The site on small ribosomal subunit protein uS7 from Akkermansia muciniphila posed a mixed chemical problem. A binder had to cover a helix that ran from charged residues to nonpolar ones, accommodate an aromatic tail, and meet the backbone of a neighbouring strand. All structures here were predicted, and the outcomes were computed from them rather than measured.

Target sequence: MARRKRVYRKIERRDPRYDSALVGKLISKVMLDGKRSLAERIVYAAIDMANEGTDSIDPLEVITRAIENAKPRVEVKSRRVGGATYQVPLEVDPARSESLAMRWIVNYARNRKGVPMHKALANEIKEAANNQGSSVRKRDDVHKMAQANRAFAHFRW

Starting minibinder, 88 residues: MKRKRFRATLTNDRGNSATVEQRRGELIQTIRYADMVAVMVRRVPRLSDAAIRRLARKTAELLAEIKRIDGDDVVWRISASISDEDDE

Co-folded model of the target and the binder:
Amino acid sequence: MARRKRVYRKIERRDPRYDSALVGKLISKVMLDGKRSLAERIVYAAIDMANEGTDSIDPLEVITRAIENAKPRVEVKSRRVGGATYQVPLEVDPARSESLAMRWIVNYARNRKGVPMHKALANEIKEAANNQGSSVRKRDDVHKMAQANRAFAHFRW
Amino acid sequence: MKRKRFRATLTNDRGNSATVEQRRGELIQTIRYADMVAVMVRRVPRLSDAAIRRLARKTAELLAEIKRIDGDDVVWRISASISDEDDE
């Protein structure tokens, strides 16, 4: 009992249903005003709905694929050189890319009107798992922004 | 002697855009993709008429490069103007 308690304290943000760090982080992104129990219910309902019609052995396969598909590889970062501001494309480290993907999935779901949050979140997860939807489109736009800014940074006449 | 103003904007039906504008001793480059915007501003010396025409030509090349990033299935529109700065 004591060994188990110490281990789980060091593996923070794991969720109680799946014992998953990934789901725990997603719950934290959904949470508003410290209402973790509500966020848990929303996320678990969304995962259940996203899994409808699948026969996967892994109950987290769809949500994992959704997050992987929504991860950006490159983004722009502002840099100041000699009083001028430039937008420089930089690789996104794994922890940040995961955080961005989760943030986009949650935010696009939250902004969908006329749909309860758990349904909106399930829909966004299913679309992202199919490499479609607003979060994947955001990833693509971030990548296109990086490409365009590389061209702008080298612009000469 | 009058200063020239140059502006060219490439826009698509998704609301994304790229703009190059020269005015008041500055070159301003703006890209909008979805809710993201990137702006670069550089000080530039006073440009001759020949330099403005070079800028316009190079800008067309740059905007064509940006157009190719989205591929052929996105419709882009371009507008461009060169004018005097007497109504700044």
């Amino acid at each position: 009992m004591a060994r188990r308690k110490r281990v789980y304290r060091k593996i923070e943000r794991r969720d109680p249903r799946y014992d998953s760090a990934l789901v725990g982080k997603l719950i934290s992104k959904v949470m508003l005003d410290g209402k973790r129990s509500l966020a848990e219910r929303i996320v678990y309902a969304a995962i259940d709905m996203a899994n409808e019609g699948t026969d996967s052995i892994d109950p987290l396969e769809v949500i994992t694929r959704a997050i992987e598909n929504a991860k950006p590889r490159v983004e722009v970062k502002s840099r100041r050189v000699g009083g001028a501001t430039y937008q420089v494309p930089l690789e996104v480290d794994p922890a940040r890319s995961e955080s961005l993907a989760m943030r986009w999935i949650v935010n696009y779901a939250r902004n969908r009107k006329g749909v309860p949050m758990h349904k909106a979140l399930a829909n966004e997860i299913k679309e992202a798992a199919n490499n479609q939807g607003s979060s994947v489109r955001k990833r693509d736009d971030v990548h296109k922004m990086a490409q365009a800014n590389r061209a702008f940074a080298h612009f000469r006449w | 002697m009058k200063r020239k103003r140059f502006r060219a904007t490439l826009t698509n039906d998704r609301g994304n855009s790229a703009t190059v504008e020269q005015r008041r001793g500055e070159l301003i480059q703006t890209i909008r993709y979805a809710d993201m915007v990137a702006v670069m501003v550089r000080r530039v010396p006073r440009l001759s008429d020949a330099a403005i025409r070079r800028l316009a030509r190079k800008t067309a090349e740059l905007l064509a490069e940006i157009k190719r990033i989205d591929g052929d299935d996105v419709v882009w529109r371009i507008s461009a103007s060169i004018s005097d700065e007497d109504d700044e």

The binder used strands 3 and 4 and helix 1. Its Q29, I31, M40, L62 and I66 surrounded target F152, while its L27, L55 and K58 met target F155 and W157. At the charged end, binder D35 and D70 formed salt bridges with target K138 and K144, respectively. Every mutation below was made in the binder, starting from the best version so far, called the working design.

## Trial 1: position 58

K58→A scored above the starting design and was carried forward. On helix 1, the lysine had rested against target F155 and W157, and alanine kept both contacts. A methyl group was apparently enough beside these rings, and it may have spared the interface the cost of confining a flexible, charged side chain.

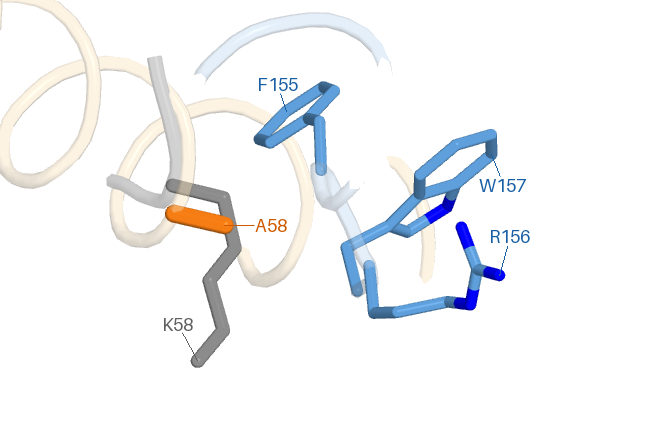
K58→A beside target F155, R156 and W157, with the old side chain in gray, the new one in orange and target residues in blue. Only one of the repeated predictions is pictured each time, with dashes for its possible hydrogen bonds; a bond that most other predictions lack is treated as absent in the text.

## Trial 2: positions 35, 38 and 69

D35→E/A38→F/I69→V was predicted to be very damaging and was dropped. Loop residue D35 had paired with target K138, A38 on strand 4 had touched target Q87 and M145, and I69 on helix 1 had lain along target K144, Q147 and A148. The variant could not be placed reliably. Crowding by phenylalanine in an alanine's space was a plausible cause, though no mutation was tested separately.

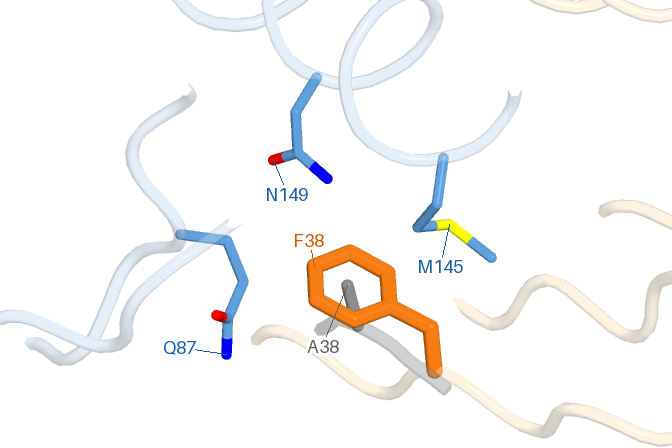
A38→F with target Q87, M145 and N149.

## Trial 3: positions 29, 39 and 66

Q29→L/V39→M/I66→F scored far below the working design, with no dependable binding geometry. Binder Q29 had hydrogen-bonded to the backbone of target F152, which a leucine side chain cannot do. Binder I66 had packed against target A148 and F152, where a ring might not have fitted. Binder V39 had bonded to target Q87 through its backbone, so the effect of methionine was harder to judge.

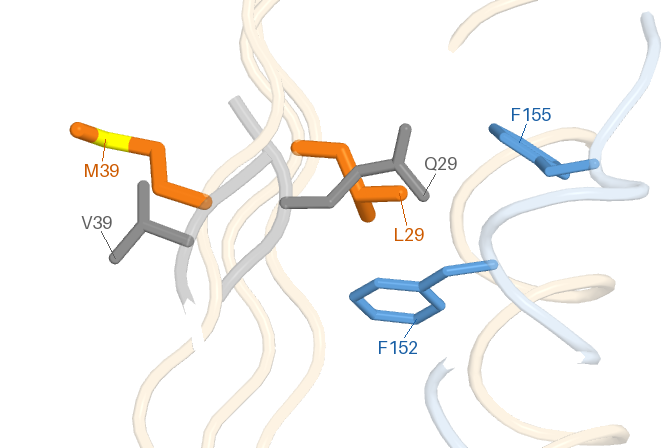
V39→M and Q29→L near target F152 and F155, with the variant overlaid on the earlier pose.

## Trial 4: positions 22, 75 and 78

Q22→Y/V75→P/I78→Y was predicted to be advantageous, and all three mutations joined the working design. They lay on strand 2, a loop and strand 5, and none held a consistent target contact before or after. Elsewhere, binder M40 gained packing against target Q87. The contacts did not explain the improvement directly, although an effect on the binder's own fold was possible.

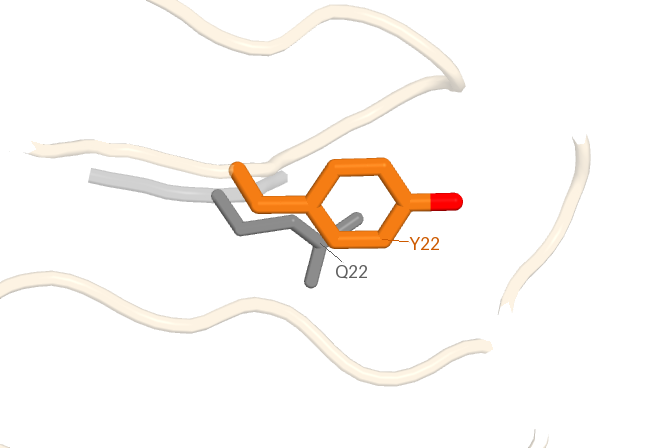
Q22→Y, with no target residue near enough to be drawn.

## Trial 5: position 20

V20→A was expected to reduce affinity sharply and was rejected. This strand 2 valine had only grazed target F155, yet removing its two methyl groups left no trustworthy model of the complex. The valine may have supported the binder side chains around the target's aromatic residues, a role that its slight direct contact would not reveal.

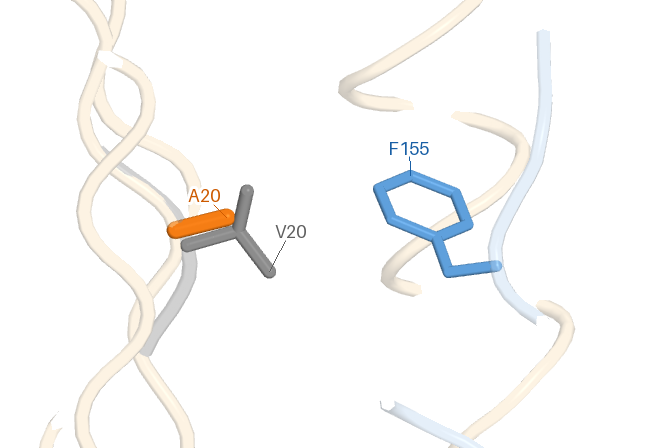
V20→A near target F155, superimposed on the earlier pose.

## Trial 6: positions 33, 40 and 41

Y33→K/M40→T/V41→L scored far below the working design. Binder Y33 had covered target K144 and M145, M40 had reached target Q87, F152 and A153, and V41 had brushed target A84 and T85. No clear bound arrangement remained. Lysine could have repelled target K144, and threonine lacked methionine's reach, but their contributions could not be separated from that of the leucine.

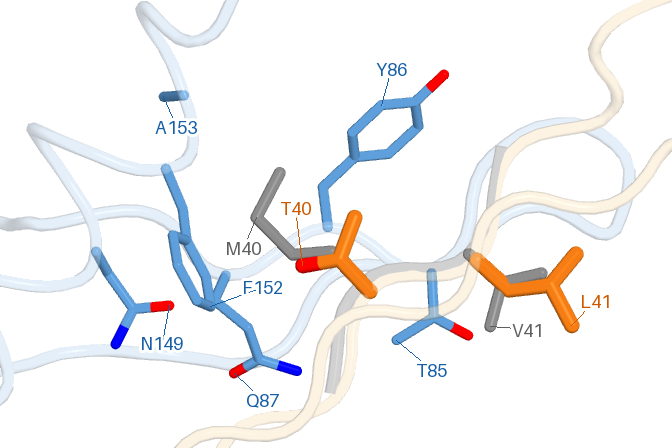
M40→T and V41→L laid onto the earlier pose, with target T85, Y86, Q87, N149, F152 and A153.

## Trial 7: positions 29, 34 and 58

Q29→R/A34→L/A58→R was predicted to be very harmful, and its placement was uncertain. It replaced the glutamine bonded to target F152, a loop alanine at the edge of target D141, and the alanine against target F155 and W157. Arginine restored a long cation at binder position 58, where alanine had already outscored lysine, so it could have accounted for part of the loss.

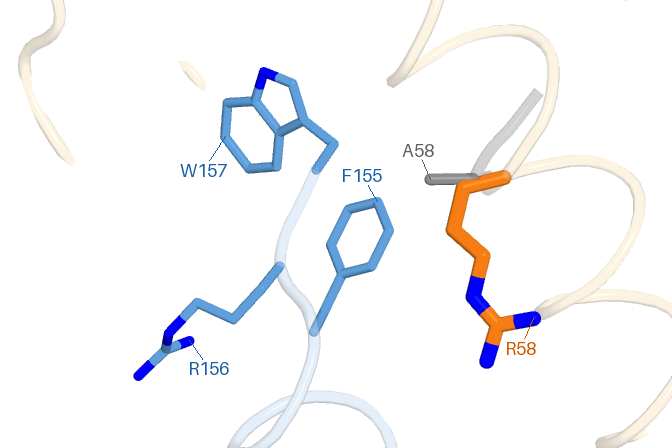
A58→R beside target F155, R156 and W157, shown in the earlier pose.

## Trial 8: positions 20, 27 and 69

A large drop in affinity was expected for V20→I/L27→A/I69→L. Binder L27 on strand 3 had packed against target F155 and W157, V20 had skimmed target F155, and I69 had met target K144, Q147 and A148. The variant gave no convincing complex. Alanine probably left the aromatic tail less covered, although the two subtler changes in shape may also have mattered.

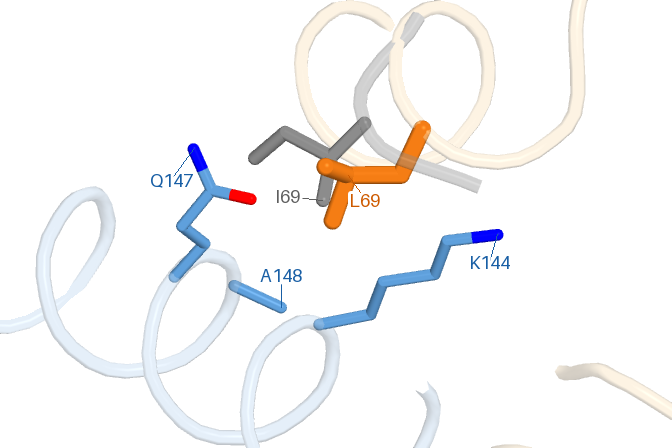
I69→L with target K144, Q147 and A148.

## Trial 9: positions 40, 44 and 69

M40→L/V44→R/I69→L scored below the working design and was not kept. Binder L40 lost methionine's contact with target Q87 and only just reached target F152 and A153. Binder L69 retained target Q147 but lost K144 and A148, while loop residue R44 still met target W157.

Binder R42 gained a hydrogen bond to the backbone of target A153, but the V39 backbone lost its bond to target Q87. The thinner packing at both leucines suggested that side-chain shape mattered as well as hydrophobicity.

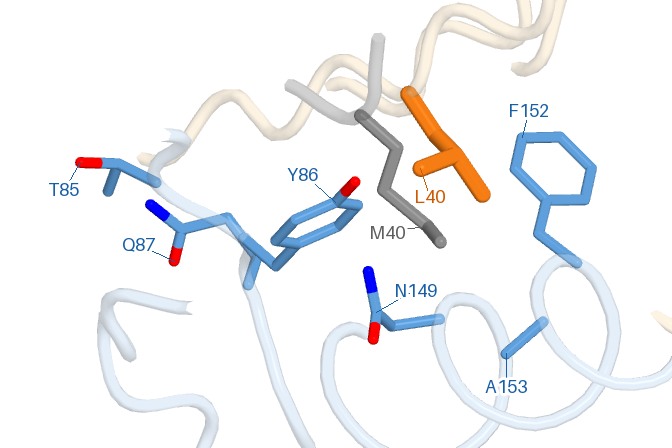
M40→L among target T85, Y86, Q87, N149, F152 and A153.

## Trial 10: position 18

A18→M was predicted to be harmful, so alanine stayed. Both side chains on strand 2 made only marginal contact with target F152. Elsewhere, binder I66 gained target A151, D70 packed against target K144, and D72 formed a salt bridge with that lysine. However, binder Q29 lost its bond to the backbone of target F152, and I69 lost target K144. The added bulk seemed to shift the interface at a net cost.

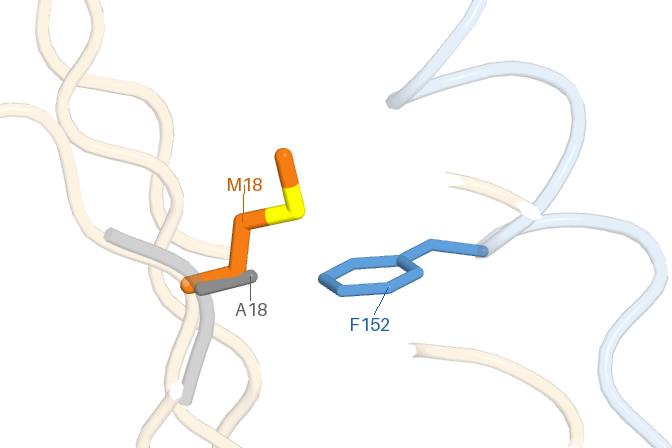
A18→M near target F152.

## Trial 11: positions 18, 41 and 54

A18→Q/V41→M/R54→F scored far below the working design and could not be positioned with confidence. All three original residues had been peripheral: A18 near target F152, V41 near target A84 and T85, and R54 on helix 1 near target W157. Such light contacts did not explain so large a loss.

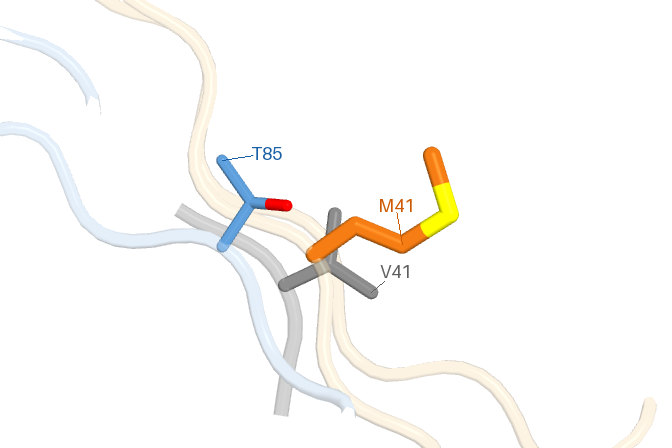
V41→M beside target T85.

## Trial 12: positions 30 and 41

T30→I/V41→I was predicted to be severely damaging, leaving the binding mode unresolved. Binder T30 on strand 3 had scarcely reached target F152, and V41 had lightly touched target A84 and T85. Both mutations preserved beta branching but added nonpolar bulk, and one removed a hydroxyl. They may have disturbed the binder's sheet, though the contacts offered no clear cause.

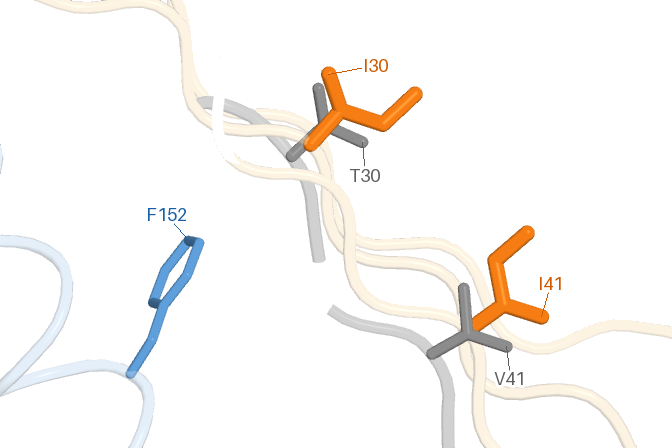
V41→I and T30→I with target F152, overlaid on the earlier pose.

## Trial 13: position 30

T30→W alone was expected to reduce affinity greatly. Threonine's faint contact with target F152 gave way to a model with no reliable interface. Together with the previous trial, this suggested that larger hydrophobic residues fitted poorly here, perhaps because the position lay between binder Q29 and I31, both of which packed against that target ring.

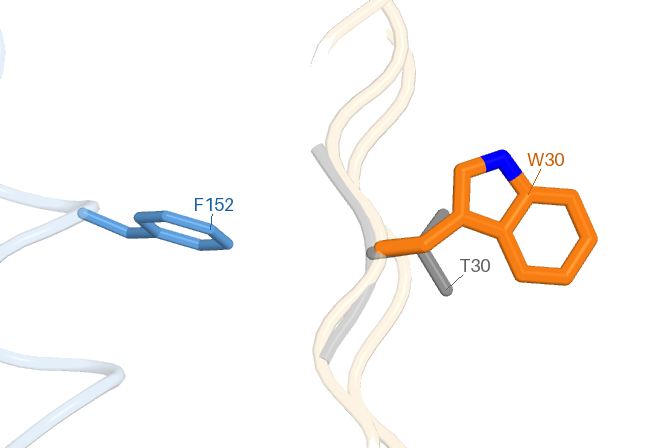
T30→W near target F152, placed in the earlier pose.

## Trial 14: position 29

With Q29→K, the variant scored below the working design, and glutamine was retained. Lysine kept both the hydrogen bond to the backbone of target F152 and the packing against that residue, so lost contacts were not the explanation. A charged donor may have paid more than a neutral amide to shed water in these nonpolar surroundings.

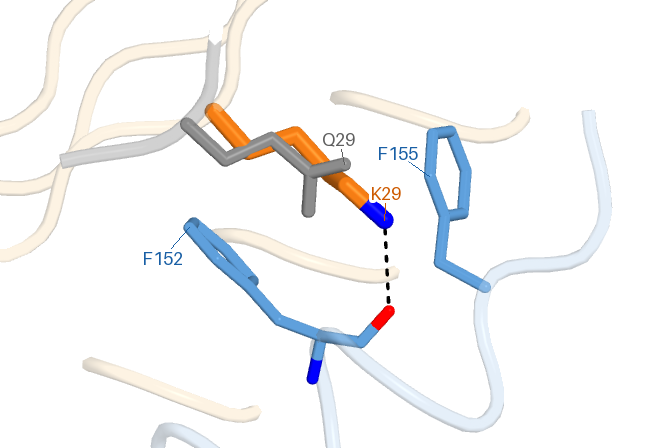
Q29→K with target F152 and F155.

## Trial 15: position 70

D70→E was predicted to be damaging and was set aside. In the working design, this helix 1 residue hydrogen-bonded through its backbone to target K144, whereas glutamate made only glancing contact with that lysine. Extending the negative charge by a methylene apparently did not create a better ion pair.

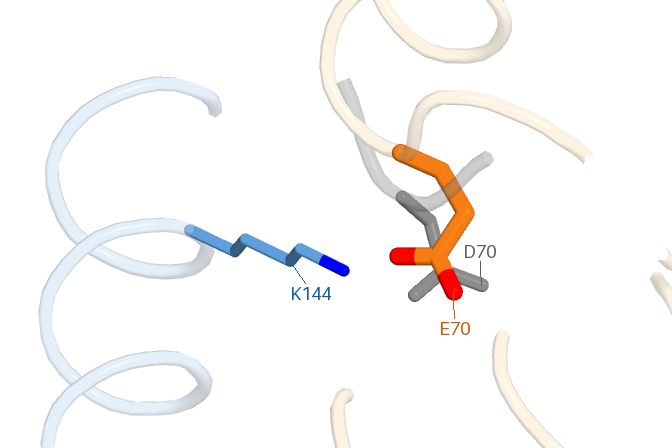
D70→E beside target K144.

## Trial 16: positions 27 and 54

L27→I/R54→W scored far below the working design, without a well-defined complex. Binder L27 had lain against target F155 and W157, and R54 had been at the fringe of target W157. Moving the branch closer to the backbone could have spoiled the leucine's fit, or the new indole could have crowded the tail. The pair did not distinguish these possibilities.

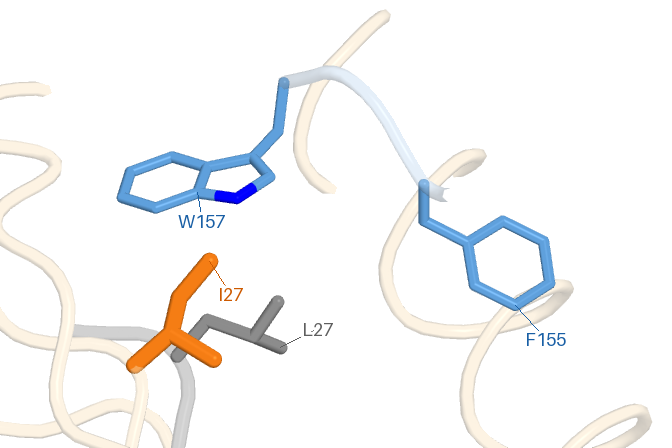
L27→I against target F155 and W157, superimposed on the earlier pose.

## Trial 17: positions 33 and 70

Y33→W/D70→L was expected to enhance affinity, and both mutations were adopted. On strand 3, tyrosine had packed against target K144 and M145. Tryptophan instead covered target D141 and K144 and donated a hydrogen bond to the aspartate. Binder L70 kept the backbone bond to target K144 and added packing against it, while I69 lost that contact.

Lysine has a hydrocarbon stem beneath its charge, and the two new side chains plausibly made good use of it. Neither was tested alone, so the credit belonged to the pair.

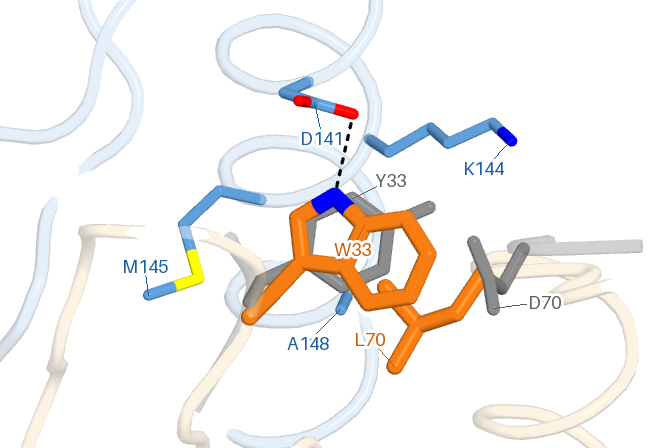
Y33→W and D70→L with target D141, K144, M145 and A148.

## Trial 18: positions 29 and 36

Q29→F/M36→W was predicted to be very harmful relative to the updated working design and was discarded. Binder F29 still touched target F152 but could not bond to its backbone. On strand 4, W36 kept methionine's contacts with target V142 and M145 and exchanged target D141 for K138.

Binder L27 gained target F152, and R42 bonded to the backbones of target F152 and F155. Meanwhile, binder V20 and I31 lost target F152, and I31 also lost target N149. The two aromatics together seemed to unsettle the central packing.

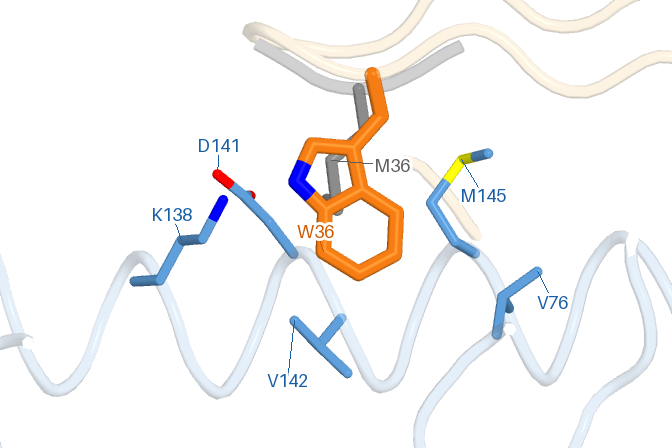
M36→W among target V76, K138, D141, V142 and M145.

## The resulting design

The best design came from trial 17 and carried Q22→Y/Y33→W/K58→A/D70→L/V75→P/I78→Y. It scored far above the start, and its interface was predicted with confidence.

Final sequence: MKRKRFRATLTNDRGNSATVEYRRGELIQTIRWADMVAVMVRRVPRLSDAAIRRLARATAELLAEIKRILGDDVPWRYSASISDEDDE

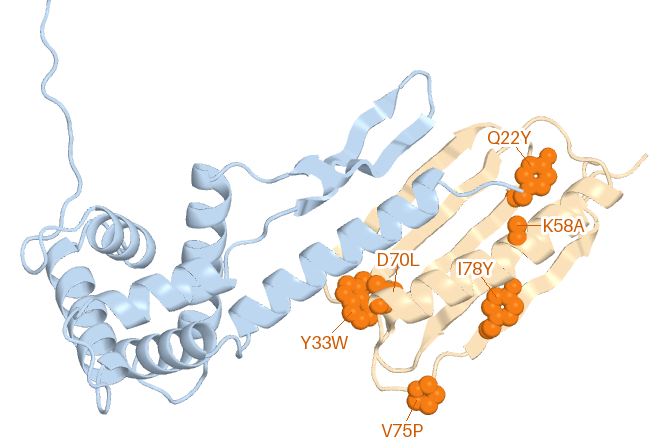
The final complex, with the target in pale blue, the binder in pale orange and side chains that differ from the start as orange spheres.

## What the predictions favored

The predictions favored a closely fitted nonpolar surface around target F152, supplied by binder V20, I31, M40, L62 and I66, with neutral Q29 bonding to the target backbone. Target F155 and W157 were best served by binder leucines at 27 and 55 and a small alanine at 58. Along the target strand, binder A38 stayed small, while the backbones of V39 and V41 bonded to target Q87 and T85.

At the charged end, the preferred design paired binder D35 with target K138, laid flexible M36 over target V142 and M145, and combined W33 and L70 around target K144, with the indole also bonding to target D141.

The single mutations argued against shrinking binder V20, adding bulk at 18 or 30, putting a positive charge at 29, or lengthening the acid at 70. With less certainty, the combined mutations also argued against replacing binder L27, M40, V41 or I69, even with similar residues, and against large aromatics at 29, 36, 38, 54 or 66.